What makes an antibody Fv fit SdhE: heavy and light chain mutations, one candidate at a time

The surface in question is a patch on SdhE, the FAD assembly factor, here from Gammaproteobacteria. It combines greasy and polar helix faces, an acidic loop and a proline-rich tail at the C-terminus. The heavy chain of the antibody covers the helices and the tail, while the light chain sits over the loop. Everything here, structures and binding outcomes alike, is computed; nothing has been measured in a lab.

Target sequence: MSELSKLRWRCRRGAKELDVMFERYLEKGYAQSSEADRQAFDKLLEIQDPKLLRYMLSQEAPDSQELLDIVSKIQSIPPN
Starting antibody, heavy then light: VH: EVQLVESGGGLVQPGGSLRLSCAASGFSLGTHQMHWVRQAPGKGLEWVASIFTNVDFKSYADSVKGRFTISADTSKNTAYLQMNSLRAEDTAVYYCARNINFRFSYWGQGTLVTVSS VL: DIQMTQSPSSLSASVGDRVTITCRASQSINKYLAWYQQKPGKAPKLLIYSASNLQSGVPSRFSGSRSGTDFTLTISSLQPEDFATYYCQQQLTTPATFGQGTKVEIK

In silico complex, binder last:
């Protein structure tokens, strides 16, 4: 399984909002992201879905600046 | 230059309805979270509602759930607050604000809603 | 909901005074606290975010600090334009909650 295939698999969470936002990021933002943002994204994907959803919908602030930065970047990607 | 301009406030009787608008310029609503925050005369600030237009996610303060509806029209770059079943305690200046990194960096000038017999 | 308790409710001060306003959270909010300034008839203006970070364009006489769940806004030398009401806000969780405000008046 390629590294990209593994990443896509990790991004499929089964929650509508997470799946939509991560798919947009993979399609429109990941290739242009810095190594720091990619590492932060890897850490973000290790968070369990209930807390991850609260972060991505701005219901709870992330635990670190690096997580806050990557969450903000993903949230800024427009629909379509 | 980012600007937010509220409109639609006025005098309304208890039980009545109003629709507030928040016209945005200098940025796209489709990439930001928008909030309504109100301030009763001589009182502090109270968060009312938010919308994340990116995924159409909405949240409300308990005090307004079931009575207020937040929405946005990204083609007009405008957010709305539909206020139904208004009560005297809803009397306030209503601000719209843009959230960035969990802080309210930009605010409109506010629009006054008065609920009185 | 996380409650924010500000003190004092009001204070009188002279130009040049050092002013300290405190805000206490009902539970841990990490460093996720903002301070706003509001003048009569105007919208709030963000001063400090994440407890101690100065917002762009805000004078350096404003500073913020944290000790546990206690947060402090300090104005090192009060200027005429600083007479206003100040609010804290926790930034940790929804719903966003504000302190009741501290009015800073001319002595």
């Amino acid at each position: 399984m390629s590294e990209l295939s593994k990443l896509r698999w990790r991004c499929r969470r089964g929650a509508k909002e997470l799946d939509v936002m991560f798919e947009r990021y993979l399609e429109k933002g990941y290739a242009q992201s810095s190594e720091a943002d990619r590492q932060a994204f890897d850490k973000l994907l290790e968070i369990q879905d209930p807390k991850l959803l609260r972060y991505m919908l701005s219901q709870e602030a992330p635990d670190s600046q690096e997580l806050l930065d990557i969450v903000s970047k993903i949230q800024s990607i427009p629909p379509n | 230059e980012v600007q937010l301009v509220e409109s639609g406030g006025g005098l309304v009787q208890p039980g009545g309805s109003l629709r507030l608008s928040c016209a945005a310029s200098g940025f796209s609503l489709g990439t930001h979270q928008m909030h309504w925050v109100r301030q009763a005369p001589g009182k502090g600030l109270e968060w009312v509602a938010s919308i994340f237009t990116n995924v159409d996610f909405k949240s409300y303060a308990d005090s307004v759930k079931g009575r207020f509806t937040i929405s946005a029209d990204t083609s007009k770059n405008t957010a709305y607050l539909q206020m139904n079943s208004l009560r005297a305690e809803d009397t306030a200046v209503y601000y719209c604000a843009r959230n960035i990194n969990f802080r309210f960096s930009y605010w409109g000038q506010g629009t006054l809603v008065t609920v009185s017999s | 909901d996380i409650q924010m308790t500000q003190s004092p409710s009001s204070l009188s001060a002279s130009v040049g005074d050092r002013v300290t306003i405190t805000c206490r959270a009902s539970q841990s909010i990490n460093k996720y606290l903002a301070w706003y300034q509001q003048k009569p008839g105007k919208a709030p203006k963000l001063l400090i975010y994440s407890a101690s970070n100065l917002q762009s364009g805000v004078p350096s006489r404003f500073s913020g600090s944290r000790s546990g769940t206690d947060f402090t806004l300090t104005i090192s030398s009060l200027q005429p334009e600083d007479f206003a009401t100040y609010y804290c806000q926790q930034q940790l969780t929804t719903p966003a909650t504000f302190g009741q405000g501290t009015k800073v008046e001319i002595k």

Numbering runs sequentially along each chain. In the starting model, heavy Phe52, Val55 and Phe57 cover target Met21 and Leu57, heavy Asn54 bonds to Arg24 and the tail, and heavy Phe102 and light Tyr32 meet the loop around Ala61. This is the first current lead.

Candidate 1 has tyrosine in place of heavy Phe102 and threonine in place of light Tyr32. Phe102 lies against Ser58, Glu60, Ala61, Pro62 and Leu68; Tyr32 touches Ala61 and hydrogen-bonds to the backbone of Pro62. In silico, the pair should lower affinity for the target, so the lead stays. Tyr102 gains a hydrogen bond to the backbone of Tyr55 but leaves Glu60, and Thr32 only grazes Ala61. The small threonine probably gives up too much contact, though the two mutations aren't separated.

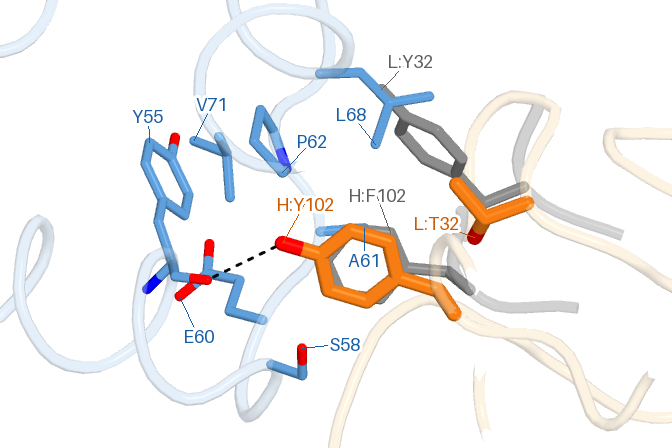
Heavy Phe102 to Tyr and light Tyr32 to Thr, old side chains gray and new ones orange, near target Ser58, Ala61, Pro62 and Leu68 in blue. Only one of the repeated predictions is pictured each time, with dashes for its possible hydrogen bonds; some don't hold up in repeat predictions, and the text doesn't count them.

Candidate 2 puts tyrosine in place of heavy Gly30, which brushes Pro78 and Pro79, and histidine in place of heavy Ser59, which brushes Gln59. Predicted effect of the pair on binding: none to speak of. The lead stays. Tyr30 does rest on Pro79, but His59 makes no more of Gln59 than serine does. Perhaps one added contact at the edge is simply worth little.

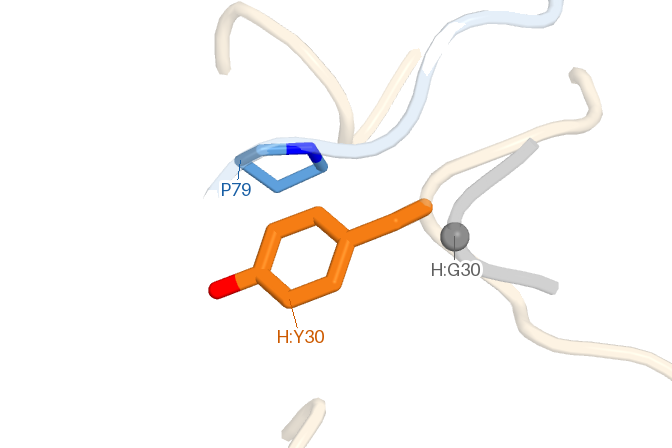
Heavy Gly30 to Tyr, beside target Pro79.

Candidate 3 carries tyrosine in place of heavy Phe57, which covers Leu57 and Gln59, and aspartate in place of heavy Asn101, which hydrogen-bonds to Ser72. Note: this pair is expected to weaken the complex severely, and the lead is kept. The model can't place the variant reliably, so there are no new contacts to read. Asp101 may be the problem, since it brings negative charge close to the target's own Asp69.

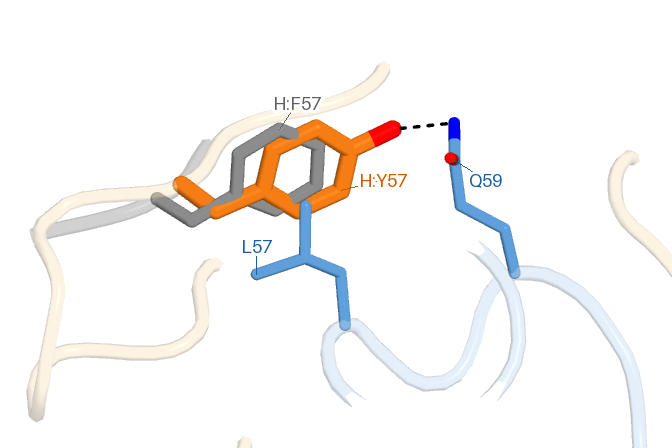
Heavy Phe57 to Tyr, with target Leu57 and Gln59.

Candidate 4 repeats tyrosine in place of heavy Phe57, now with arginine in place of light Thr93, which skims Arg54, Gln59 and Glu60. In silico, the two together should not alter affinity noticeably, and the lead is unchanged. Tyr57 keeps both of phenylalanine's contacts, and Arg93 forms a salt bridge with Glu60. The similar shape of the two aromatic rings likely makes the swap at 57 tolerable, unless the arginine is hiding a cost.

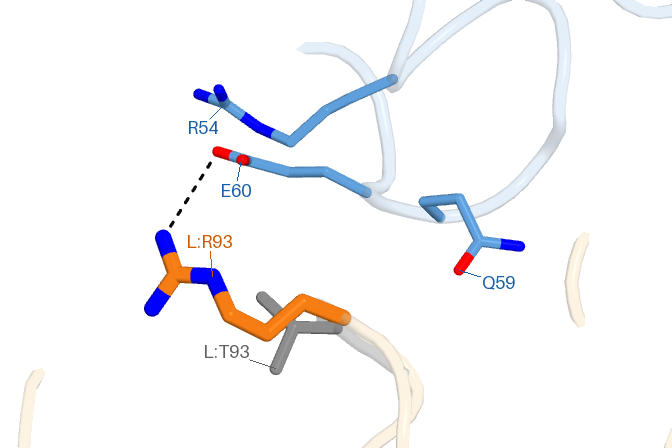
Light Thr93 to Arg, near target Arg54, Gln59 and Glu60.

Candidate 5 has serine in place of heavy Gly30, at the Pro78 and Pro79 edge, and alanine in place of heavy Val55, which touches Glu17 and Met21. Predicted effect on binding: unfavorable, so the lead stays. Ser30 settles on Pro79 and light Thr94 picks up a hydrogen bond to Gln59, but Ala55 reaches only Glu17. The likeliest loss is valine's greasy contact with Met21.

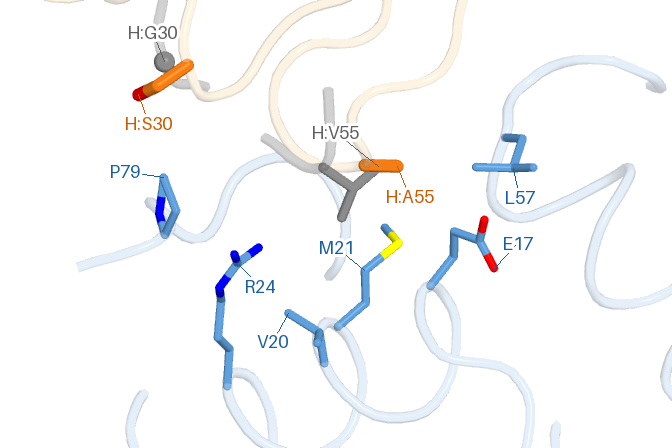
Heavy Val55 to Ala and Gly30 to Ser, with target Glu17, Met21 and Pro79 among the residues drawn.

Candidate 6 places leucine in place of heavy Phe52, which covers Met21, Leu57 and Gln75, and lysine in place of light Leu92, which pairs backbone to backbone with Ala61. Note: the pair is expected to strengthen the complex, and it becomes the current lead. Leu52 keeps only Leu57, and heavy Gln33 and Asn54 lose hydrogen bonds to Ser58 and Arg24. Lys92 keeps the backbone pairing and adds salt bridges to Glu60 and Asp63. Those opposite charges plausibly outweigh the losses.

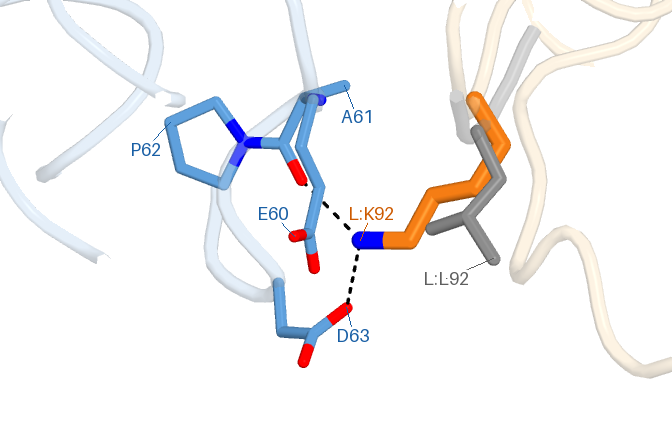
Light Leu92 to Lys, facing target Glu60, Ala61, Pro62 and Asp63.

Candidate 7 tries isoleucine in place of heavy Leu52, which rests on Leu57, and aspartate in place of heavy Phe57, which covers Leu57 and Gln59. In silico, this should lower affinity drastically; the lead holds. The pose is too uncertain to give contacts. A charged aspartate facing greasy Leu57 is a reasonable suspect, but isoleucine's share is unknown.

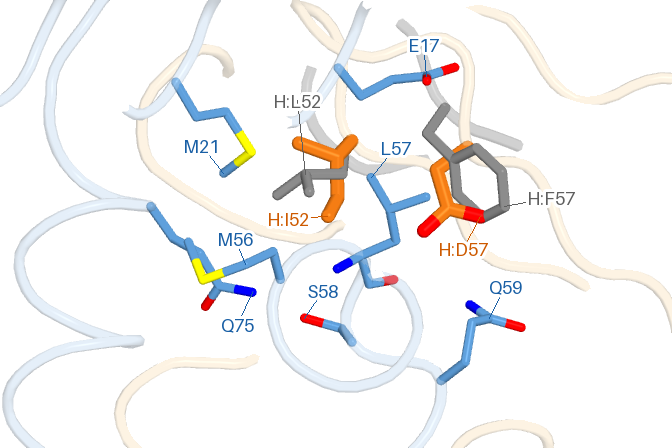
Heavy Leu52 to Ile and Phe57 to Asp, laid onto the earlier design's pose, near target Met21, Leu57 and Gln59.

Candidate 8 brings histidine in place of heavy Ser59, which in this lead hydrogen-bonds to Gln59, and leucine in place of light Lys92, with its salt bridges to Glu60 and Asp63. Predicted effect on binding: strongly unfavorable, and the lead is kept. His59 loses the hydrogen bond, and Leu92 retains only the backbone pairing with Ala61. Gln33 regains Ser58, yet that seems not to make up for the lost charge pairing.

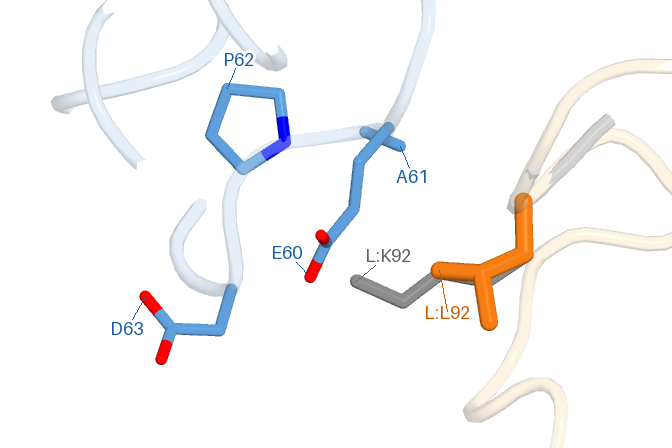
Light Lys92 to Leu, beside target Glu60, Ala61, Pro62 and Asp63.

Candidate 9 has lysine in place of heavy Asn101, which hydrogen-bonds to Ser72, and leucine in place of light Thr93, which grazes Gln59 and Glu60. Note: the pair is expected to strengthen the complex, and it becomes the current lead. Lys101 lies along Leu68 and Ser72 and forms a salt bridge with Asp69, while Leu93 sits against Glu60. The new charge pair is the likelier source of the gain, though leucine may contribute.

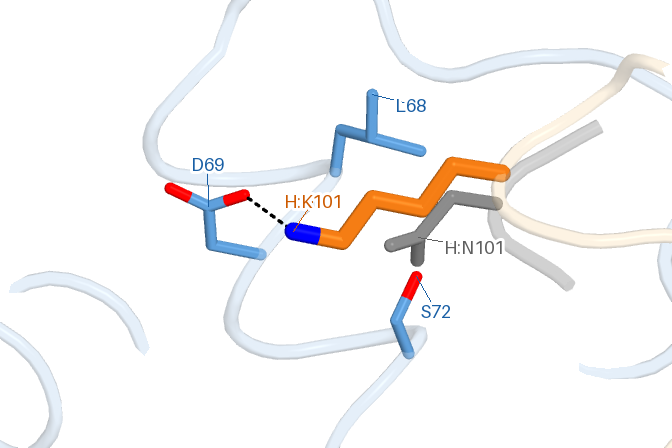
Heavy Asn101 to Lys, with target Leu68, Asp69 and Ser72.

Candidate 10 puts threonine in place of heavy Asn54, which bonds through its backbone to Arg24 and through its side chain to the backbone of Gln75, and arginine in place of heavy Phe102, which covers the loop and Leu68. In silico, the two should raise affinity for the target, and this is the new current lead. Thr54 keeps both hydrogen bonds and gains contact with Gln75, Ser76, Ile77 and Pro78. Arg102 hydrogen-bonds to the backbone of Ser58 and Glu60, and Gln33 now bonds to Ser58 and Gln75. Threonine's methyl group probably suits the tail, but the credit can't be divided.

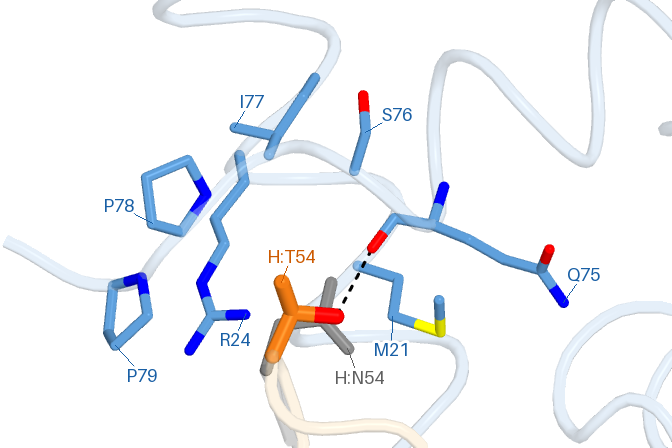
Heavy Asn54 to Thr, around target Arg24, Gln75, Ser76, Ile77 and Pro78.

Candidate 11 swaps in glutamine in place of heavy Arg102, with its backbone bonds to Ser58 and Glu60, and phenylalanine in place of light Leu93, which sits against Glu60. Predicted effect on binding: no real change, so the lead stays. Gln102 drops those bonds but touches Ala61 and Leu68; Phe93 still meets Glu60, and Lys92 gains contact there. Losses and gains may roughly cancel.

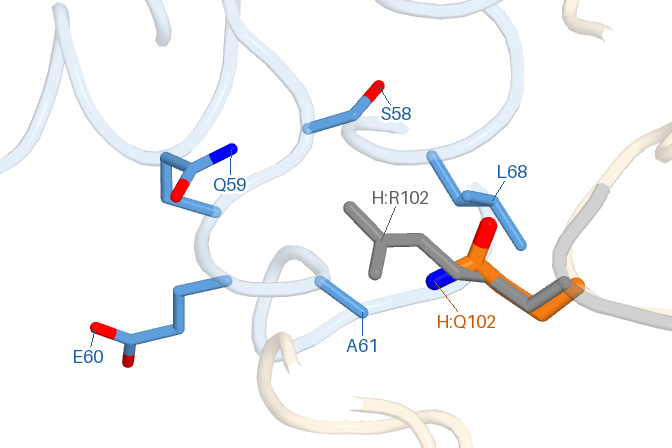
Heavy Arg102 to Gln, near target Ser58, Glu60, Ala61 and Leu68.

Candidate 12 has tryptophan in place of heavy Leu52, which touches Leu57 and Gln75, and tyrosine in place of heavy Phe57, which covers Leu57 and Gln59. Note: this is expected to weaken the complex severely, and the lead is kept. Trp52 actually gains Met21 and a hydrogen bond to the backbone of Leu57. But Tyr57 loses Gln59, Gln33 loses both hydrogen bonds, and Thr54 loses its bond to Arg24. Tryptophan's bulk may be pushing its neighbors out of place.

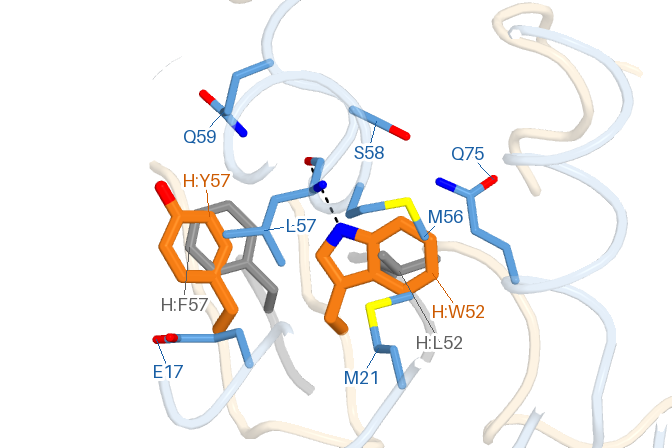
Heavy Leu52 to Trp and Phe57 to Tyr, near target Met21, Leu57, Gln59 and Gln75.

Candidate 13 carries threonine in place of heavy Gln33, which hydrogen-bonds to Ser58 and Gln75, and phenylalanine in place of light Lys92, with its salt bridges to Glu60 and Asp63. In silico, the pair should lower affinity drastically; the lead stands. No trustworthy pose comes out, so contacts can't explain it. Phenylalanine cannot supply lysine's charge, which fits the result.

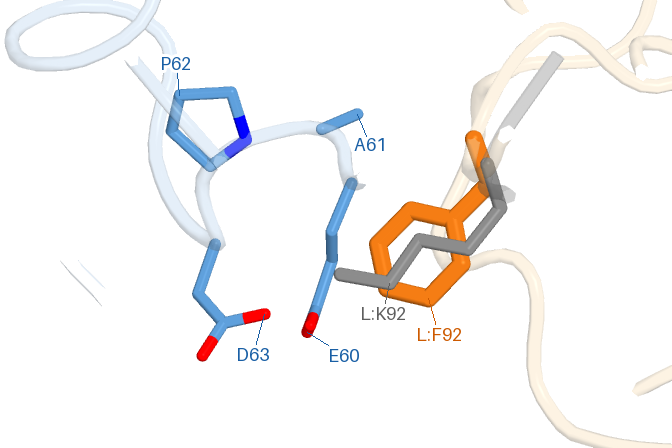
Light Lys92 to Phe, laid onto the earlier design's pose, with target Glu60, Ala61, Pro62 and Asp63.

Candidate 14 returns asparagine in place of heavy Thr54, which touches Gln75 through Pro78, and sets tyrosine in place of light Lys92. Predicted effect on binding: unfavorable, so the lead stays. Asn54 keeps its hydrogen bonds but of the tail side touches only Gln75. Tyr92 hydrogen-bonds to Glu60 and keeps the Ala61 pairing, without any link to Asp63. A neutral ring is probably a partial substitute for lysine at best.

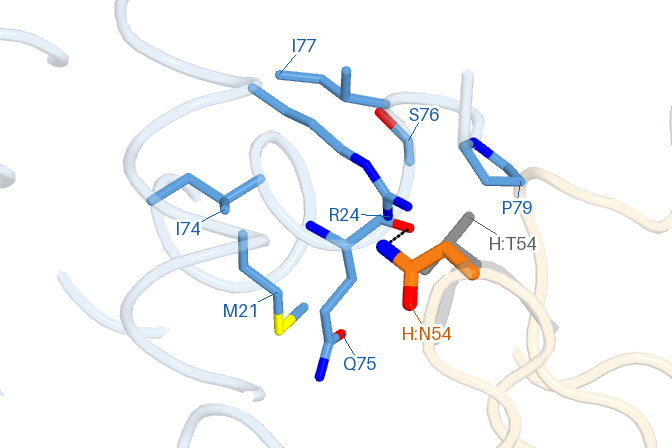
Heavy Thr54 to Asn, around target Arg24, Gln75, Ser76 and Ile77.

Candidate 15 has glutamine in place of heavy Phe57, which covers Leu57 and Gln59, and histidine in place of light Lys92. Note: the pair is expected to weaken the complex severely, and the lead is kept. Gln57 holds on to Leu57 only, His92 keeps just the backbone pairing, and Thr54 loses Ile77 and Pro78. Losing both an aromatic ring and the salt bridges likely hurts, in unknown proportion.

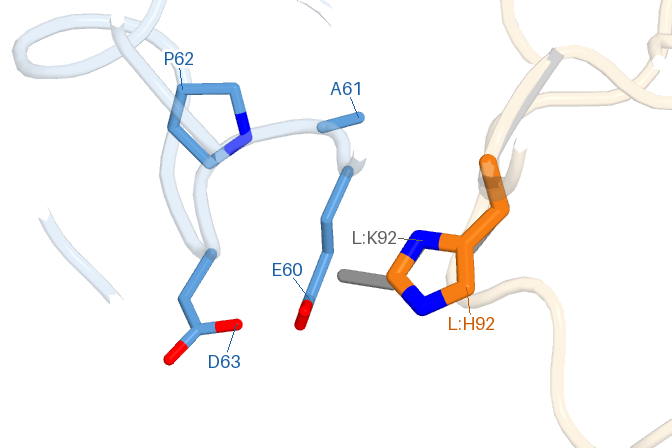
Light Lys92 to His, near target Glu60, Ala61, Pro62 and Asp63.

The overall best is therefore candidate 10, predicted to bind far more strongly than the starting antibody. It carries heavy Leu52, Thr54, Lys101 and Arg102, and light Lys92 and Leu93.

Final antibody, heavy then light: VH: EVQLVESGGGLVQPGGSLRLSCAASGFSLGTHQMHWVRQAPGKGLEWVASILTTVDFKSYADSVKGRFTISADTSKNTAYLQMNSLRAEDTAVYYCARNIKRRFSYWGQGTLVTVSS VL: DIQMTQSPSSLSASVGDRVTITCRASQSINKYLAWYQQKPGKAPKLLIYSASNLQSGVPSRFSGSRSGTDFTLTISSLQPEDFATYYCQQQKLTPATFGQGTKVEIK

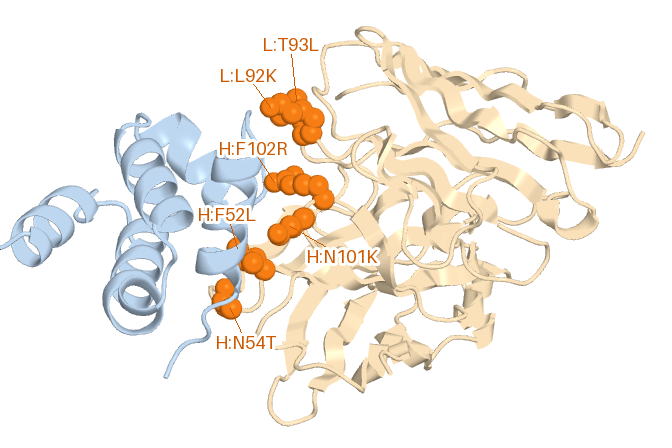
The whole final complex, target pale blue and antibody pale orange, with side chains that differ from the start as orange spheres.

So what does this target want? The predictions favor positive charge over its acidic spots. Light 92 is the clearest case: lysine reaches Glu60 and Asp63, and leucine, phenylalanine, tyrosine and histidine all come out worse, though always alongside a second mutation. Heavy 101 favors lysine near Asp69; aspartate there looks risky. Heavy 57 wants an aromatic ring on Leu57: phenylalanine is safest, tyrosine may pass, and aspartate and glutamine appear only in poor candidates. Heavy 52 seems to want a medium-sized greasy residue such as leucine, with tryptophan and isoleucine both doubtful. Heavy 54 favors threonine against the tail, and heavy 55 probably wants valine rather than alanine. Keep heavy Gln33 and light Tyr32 for their hydrogen bonds, bearing in mind that neither was tested alone. Heavy 102 is more forgiving, as arginine and glutamine score alike in their pairings, and heavy 30 offers little to gain. Above all, avoid trading away charge pairs on the loop or crowding the greasy patch around Leu57.